User: What surface of the target does this nanobody cover? The target is a DUF1428 domain-containing protein from Marinovum sp.

Target sequence: MYIEGLVIPVKKDRLEDYRIWAERLAQVFLDHGATRVVESVGHGLEQGKLTSFPRAVMLEDDEVAVFSWMEFPDKETRDTGMTAAFEDPRMGNTDDMPMDGKRIIFGGFETLVDRS

Starting nanobody: QVQLVESGGGSVQAGGSLRLSCAASGYTDDTFAVAWFRQAPGKGDERVAVILLFYGTTNYADSVKGRFTISQDNAKNTVYLQMNSLKPEDTALYYCASRDGDFFGTKYDNWGQGTQVTVSS

This is the structural model for those sequences.
Amino acid sequence: MYIEGLVIPVKKDRLEDYRIWAERLAQVFLDHGATRVVESVGHGLEQGKLTSFPRAVMLEDDEVAVFSWMEFPDKETRDTGMTAAFEDPRMGNTDDMPMDGKRIIFGGFETLVDRS
Amino acid sequence: QVQLVESGGGSVQAGGSLRLSCAASGYTDDTFAVAWFRQAPGKGDERVAVILLFYGTTNYADSVKGRFTISQDNAKNTVYLQMNSLKPEDTALYYCASRDGDFFGTKYDNWGQGTQVTVSS
Repeated sequence: MYIEGLVIPVKKDRLEDYRIWAERLAQVFLDHGATRVVESVGHGLEQGKLTSFPRAVMLEDDEVAVFSWMEFPDKETRDTGMTAAFEDPRMGNTDDMPMDGKRIIFGGFETLVDRS
Repeated sequence: QVQLVESGGGSVQAGGSLRLSCAASGYTDDTFAVAWFRQAPGKGDERVAVILLFYGTTNYADSVKGRFTISQDNAKNTVYLQMNSLKPEDTALYYCASRDGDFFGTKYDNWGQGTQVTVSS
């Protein structure tokens, strides 16, 4: 299992807009090889002295951090799926995204432990 | 600000090859994607290839799949388009564009001026 992980700064008053938008994009990634998409809103996140979830995305006072991830079967499926998803028209035409895309942090993670 | 300069265009016979270059002042960790577009006479713009620099992954238009290859040379801040098995219908102005670290964004921020490719039968 391979994970694409994200932390996303979202304006508090745009969170419902984000939920609707994220629901649509989740289907795009699922159509391109993701097996699961999860979106979680930060709750009581500490600012930290050196680093933290809020610091990682330069979180503003009027924002929340969303912890998001996509699960793929393997890295190859993530690589092809992500690239194809970014070409999907359902991704492409929203200038009114409900967040600052430039402050998003993201990356690929190979699963180290998977217990249930 | 990233400045993009294309080169490598020209005239070739059908079945030939060309390699286009898109040189930048800096493809940095901030640059998310680089794409090649073409404008053929009487047609709209077509995105022919894209590379996601953070992942190193690529995608191609169906019309060029298997014939064109996009790649990166980090040492020279250059993205290439290798064009093989060229056809007269590949005749177009080819230009590159880059998109900075807006993960879900669709707007290319920087555009080159273009280089002409002409393929004769």

Reply: It covers a largely hydrophobic patch of strands and helices, including the target's Leu6, Trp21, Met82, Phe86 and Phe106, with charged residues such as Glu4, Glu87 and Lys102 nearby. Every structure and binding effect here is a computed prediction, not a measurement. Numbering runs sequentially along each chain, without an antibody scheme.

User: As a first step, do G101R and G105S in CDR3 compromise binding?

Reply: No, they bring a large predicted improvement and enter the baseline, the best design so far. The binder's Gly101 only grazes the target, whereas arginine hydrogen-bonds to the backbone of target Lys102 and Ile104 and lies against Phe106. Binder position 105 merely trades a faint touch on Met97 for one on Thr94. Arginine is the likelier contributor, though neither substitution is tested alone.

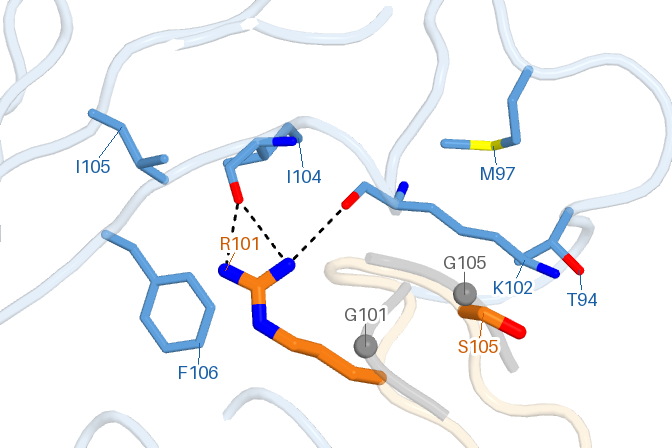
G101R and G105S near target Thr94, Lys102, Ile104 and Phe106, with old side chains gray, new ones orange and target residues blue. Each close-up shows one of several predicted models, with close polar atoms joined by dashes; some don't hold up in repeat predictions, and the text doesn't count them.

User: With F32V in CDR1 and F54V in CDR2, does the binder hold on any differently?

Reply: Yes, its predicted hold is weaker than the baseline's. Both phenylalanines rest against target Phe106, and Phe32 also meets Phe86. Val32 has no stable contact and Val54 only brushes Phe106, so valine seems too short to reach these rings.

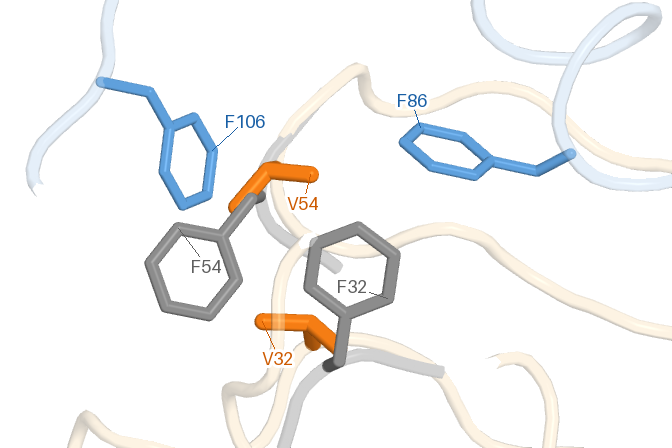
F32V and F54V beside target Phe86 and Phe106.

User: Does D102M in CDR3 tend to improve or spoil binding?

Reply: It is predicted to spoil it badly. The binder's aspartate sits against target Gly101 and Lys102; methionine keeps Lys102 but exchanges Gly101 for Thr94. A small acidic residue may suit the lysine's surroundings better, although no salt bridge appears here.

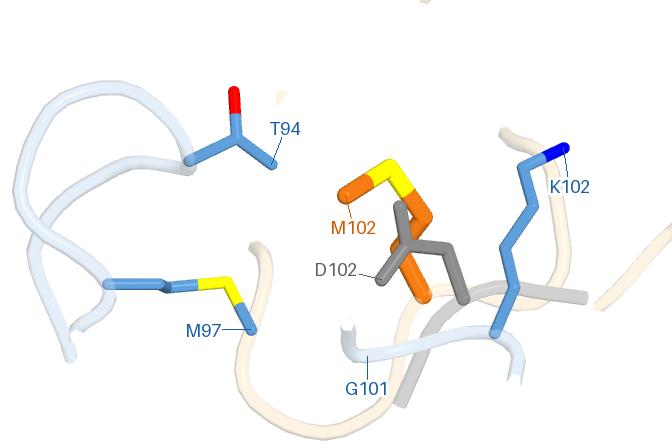
D102M with target Thr94, Gly101 and Lys102.

User: Are T57S in CDR2 and F103I in CDR3 likely to strengthen binding?

Reply: No, the prediction is weaker. Serine preserves threonine's contact with target Asp79 and hydrogen bond to Thr83. Ile103 keeps target Phe86, Ile104 and Phe106, but loses Leu6, Met82 and a backbone hydrogen bond to Gly101. The visible losses are at 103, yet the pairing leaves the cause open.

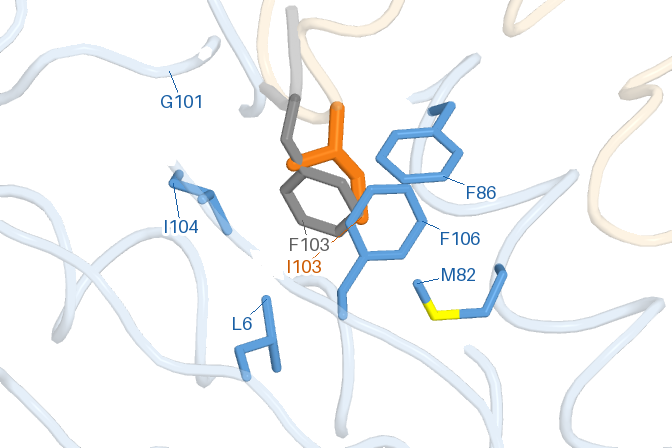
F103I among target Leu6, Met82, Phe86 and Phe106.

User: How do Y55W in CDR2 and T106N in CDR3 affect recognition?

Reply: Predicted recognition suffers greatly. The binder's Tyr55 hydrogen-bonds to target Glu4 and touches Arg78, Met82 and Phe86. Tryptophan gives up that bond, Met82 and Phe86 while gaining Phe106, perhaps because its larger ring fits differently. Asn106 settles against target Gly92, where threonine makes only glancing contact. Either could be responsible.

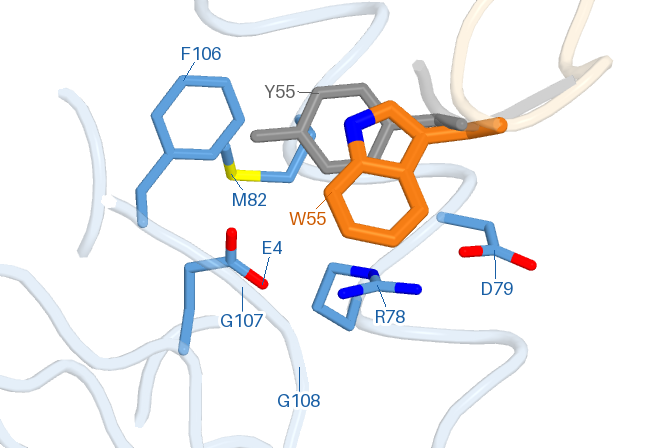
Y55W near target Glu4, Arg78, Met82 and Phe106.

User: Do R101I and F104N in CDR3 compromise binding?

Reply: Yes, severely, according to the prediction. Ile101 still meets target Phe106 but lacks arginine's hydrogen bonds to the backbone. The binder's Phe104 nestles among target Trp21, Leu25, Met99 and Ile104, while the small, polar asparagine reaches only Met97. Both a polar anchor and a hydrophobic one appear to be lost.

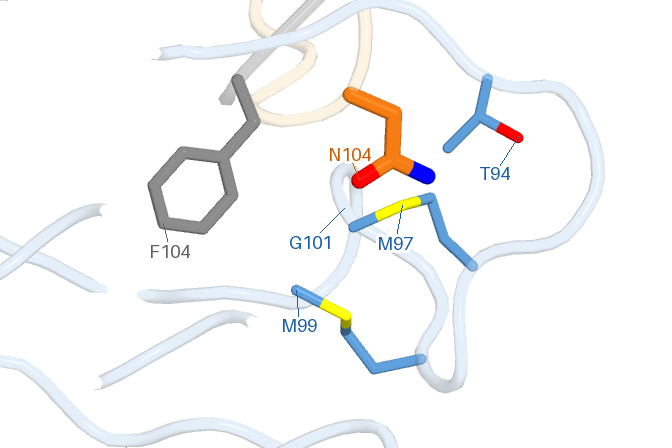
F104N near target Met97 and Met99, with the old binder laid onto the new pose.

User: If we swap in R99I and F103I in CDR3, does the hold change?

Reply: Yes, the modelled hold is much better, and both join the baseline. The binder's Arg99 scarcely reaches target Phe86, whereas isoleucine presses against the ring, as binder Val50 and Leu52 now do too. Ile103 keeps Leu6, Met82 and Phe106 and adds Glu4, giving up Phe86, Ile104 and the bond to Gly101. Since F103I fares worse alongside T57S, its effect may depend on its neighbours, with Ile99 plausibly taking over at Phe86.

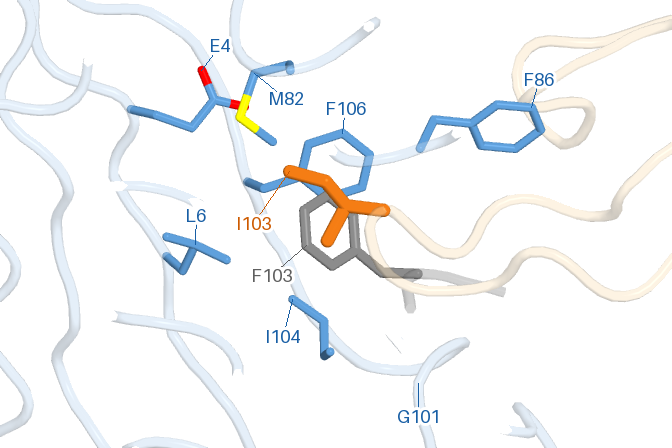
F103I with target Glu4, Leu6, Met82, Phe86 and Phe106.

User: Would I103V and F104I in CDR3 improve or spoil binding?

Reply: They are expected to spoil it considerably. Val103 retains only target Phe106. The binder's Phe104 spans target Leu6, Trp21, Leu25, Phe29, Met91, Met97 and Ile104, of which isoleucine keeps just Trp21 and Met91. Nearby hydrogen bonds to target Ile104 and Thr94 also go, suggesting that the smaller pair underfills the pocket and unsettles the loop.

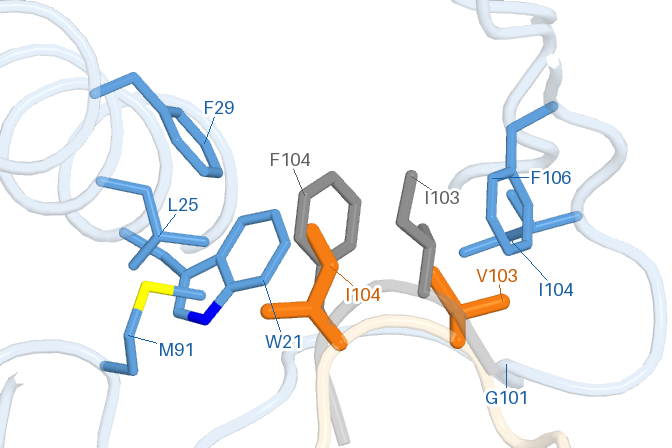
I103V and F104I near target Trp21, Leu25, Phe29, Met91 and Phe106.

User: Are I99Y and R101I in CDR3 likely to strengthen binding?

Reply: No, they rank far lower in the predictions. The variant cannot be placed reliably on the target, so its contacts are unknown. Tyrosine might crowd target Phe86, where Ile99 fits, and isoleucine cannot supply Arg101's side-chain hydrogen bonding, but these are only inferences.

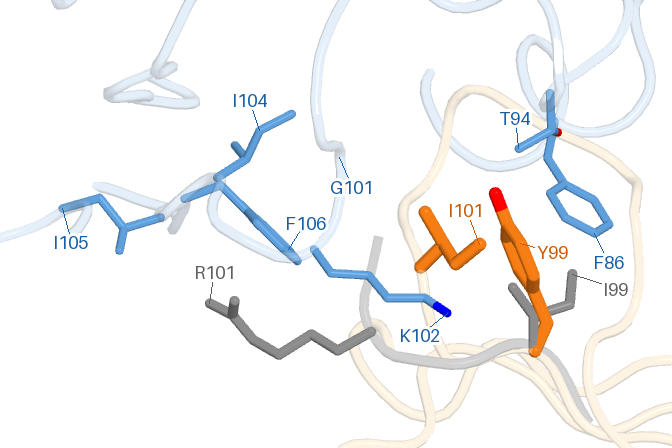
I99Y and R101I near target Phe86, Ile104 and Phe106, with the variant laid onto the earlier design's pose.

User: What is the effect of Y55R in CDR2 on recognition?

Reply: Computed recognition falls sharply. Arginine turns tyrosine's hydrogen bond with target Glu4 into a salt bridge, but loses Met82 and brings a positive charge close to target Arg78. Repulsion and poorer packing probably outweigh the new ion pair.

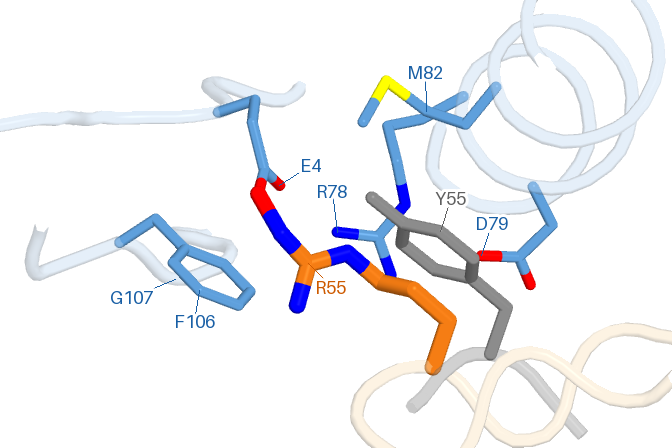
Y55R with target Glu4, Arg78 and Met82.

User: Does Y55F at that same position compromise binding?

Reply: No, it roughly matches the baseline in the prediction, and tyrosine stays. Phenylalanine loses the hydrogen bond to target Glu4 but still lies against Arg78 and Met82. The ring therefore seems to matter more than the hydroxyl.

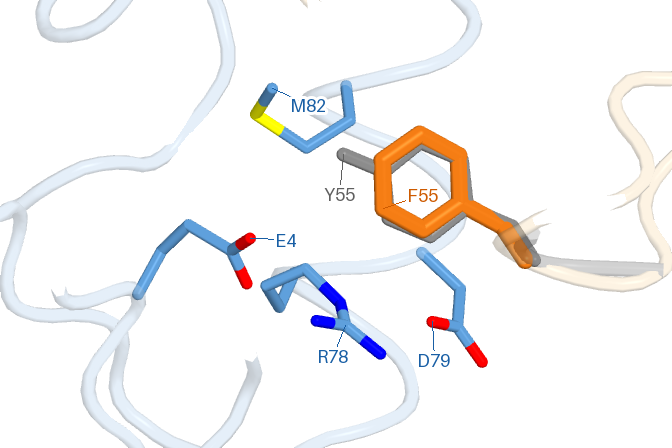
Y55F beside target Glu4, Arg78 and Met82.

User: Does the binder hold on differently with D100P in CDR3?

Reply: Yes, it is predicted to lose some hold. Proline still touches target Lys102 but cannot form aspartate's salt bridge, and the bridge from binder Asp109 to that lysine disappears too. Lost charge pairing is a likely reason, though proline may also reshape the loop.

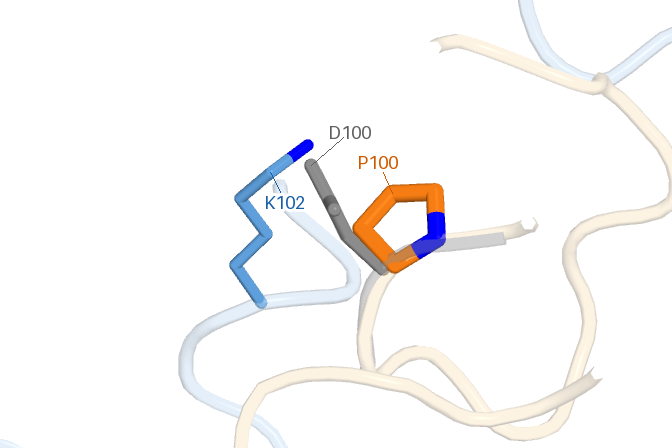
D100P next to target Lys102.

User: Do F32W in CDR1 and Y55R in CDR2 tend to improve or spoil binding?

Reply: They spoil predicted binding by a wide margin. Tryptophan meets target Phe106 instead of phenylalanine's partner, Phe86. Arg55 again pairs with Glu4, loses Met82 and sits near the like-charged Arg78. Y55R alone causes a large drop, so this says little about tryptophan.

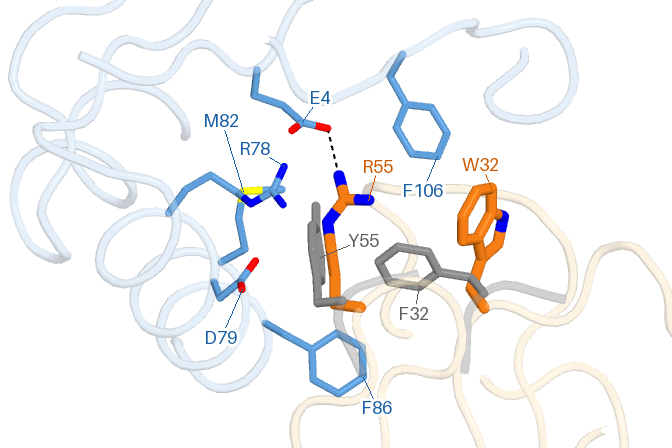
F32W and Y55R with target Glu4, Arg78, Phe86 and Phe106.

User: Are D102P and D109N in CDR3 likely to strengthen binding?

Reply: No, the model has it much weaker. Proline keeps aspartate's contact with target Gly101 and adds Met97, but neighbouring binder Ile103 loses Glu4, Leu6 and Met82, hinting at a shifted loop. Neutral Asn109 forfeits the salt bridge to target Lys102. New hydrogen bonds to the backbone of target Gly92 and Thr94 apparently do not compensate.

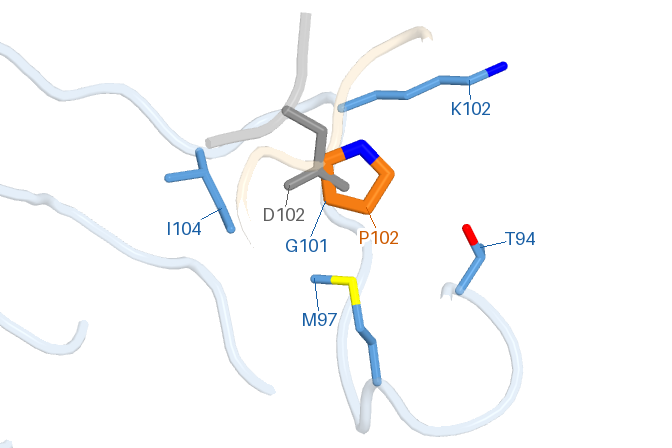
D102P near target Met97, Gly101 and Lys102.

User: How does recognition respond to T106I and Y108W in CDR3?

Reply: It suffers in the prediction. Trp108 makes fuller contact with target Phe86 than tyrosine does, and Ile106 keeps Phe86 and adds Asn93. However, the backbone hydrogen bond from binder 106 to Thr94 goes, as does the salt bridge from binder Lys107 to Asp95. Extra bulk may displace this stretch from its polar partners.

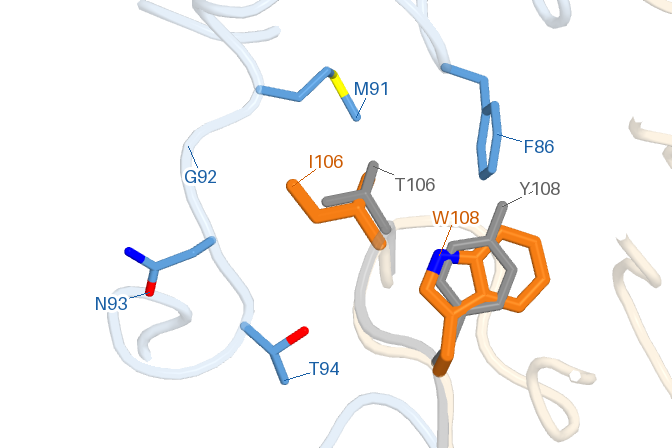
T106I and Y108W with target Phe86, Asn93 and Thr94.

User: Do L52P in CDR2 and R101W in CDR3 compromise binding?

Reply: Yes, the predicted loss is large. Leu52 lies against target Thr83 and Phe86, while proline only skims Thr83 and may distort CDR2. Trp101 preserves arginine's links to target Ile104 and Phe106 and adds a backbone bond to Lys102, although binder Asp100 loses its salt bridge. The contacts point more toward proline, without isolating it.

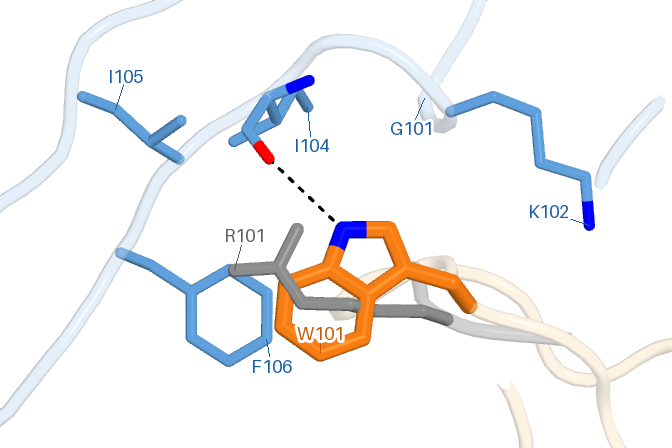
R101W beside target Lys102, Ile104 and Phe106.

User: If we swap in F54Y in CDR2, is the hold any different?

Reply: Yes, it is predicted to hold better, and Tyr54 joins the baseline. The ring keeps target Phe106, while the tyrosine adds hydrogen bonds to Glu4 and the backbone of Gly108. These seem to outweigh binder Ile103 losing Leu6 and Met82, and Val50 losing Phe86.

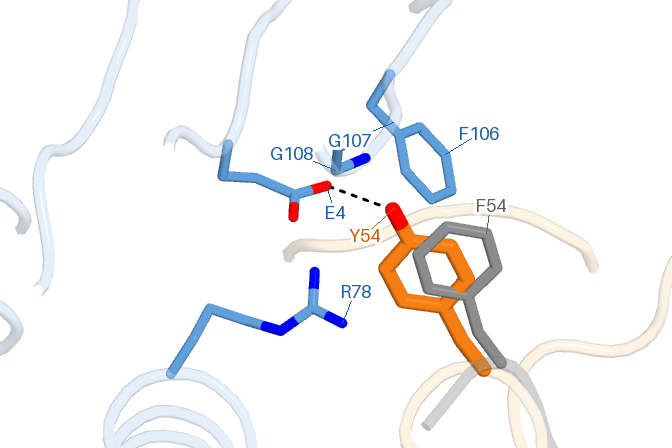
F54Y with target Glu4, Phe106 and Gly108.

User: Would L52R and Y55I in CDR2 improve or spoil binding?

Reply: They are predicted to spoil it heavily. Arg52 gains a salt bridge to target Glu87 but loses leucine's contact with Thr83. Ile55 keeps Asp79 and Met82, trading Arg78 for Phe86. Binder Asn59 also loses its hydrogen bond to Glu87, and Ile99 leaves Phe86. A charge beside this hydrophobic patch, the missing ring, or both could explain it.

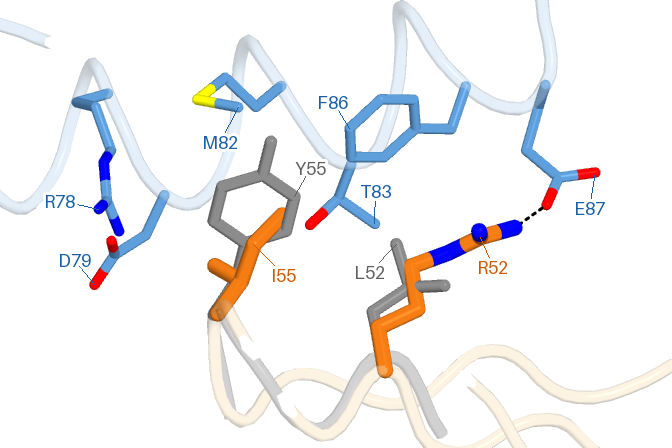
L52R and Y55I among target Arg78, Met82, Thr83, Phe86 and Glu87.

User: Which design is best overall, and what does this target want?

Reply: The best carries F54Y, R99I, G101R, F103I and G105S. Its predicted binding is far better than the start's, with a confidently modelled interface.

Final nanobody: QVQLVESGGGSVQAGGSLRLSCAASGYTDDTFAVAWFRQAPGKGDERVAVILLYYGTTNYADSVKGRFTISQDNAKNTVYLQMNSLKPEDTALYYCASIDRDIFSTKYDNWGQGTQVTVSS

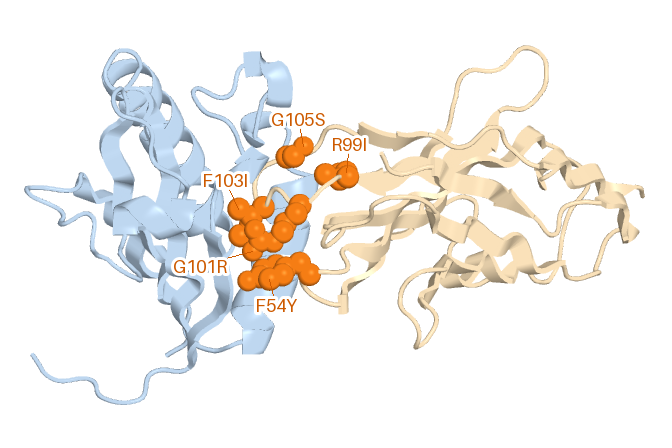
The final complex, with the target pale blue, the binder pale orange and side chains that differ from the start as orange spheres.

The predictions favor a hydrophobic centre. The binder's Phe104 fills the pocket around target Trp21, Leu25 and Phe29, with Ile103 alongside against Phe106, while binder Phe32, Leu52 and Ile99 cover target Phe86. Binder 54 does best as tyrosine, combining packing with hydrogen bonds, and 55 suits either tyrosine or phenylalanine.

Around that centre, they favor binder Arg101 bonding to the target's backbone, Thr57 bonding to Thr83, Thr106 to Thr94, and Lys107 pairing with Asp95. Binder Arg47 and Asn59 engage Glu87. The aspartates at binder 100 and 102 are worth keeping, as perhaps is 109, though the final model shows no salt bridge to target Lys102.

They disfavor arginine at binder 55, methionine at 102 and proline at 100. On the evidence of paired substitutions, also avoid prolines at 52 and 102, valines at 32 and 54, and smaller or polar replacements for Phe104.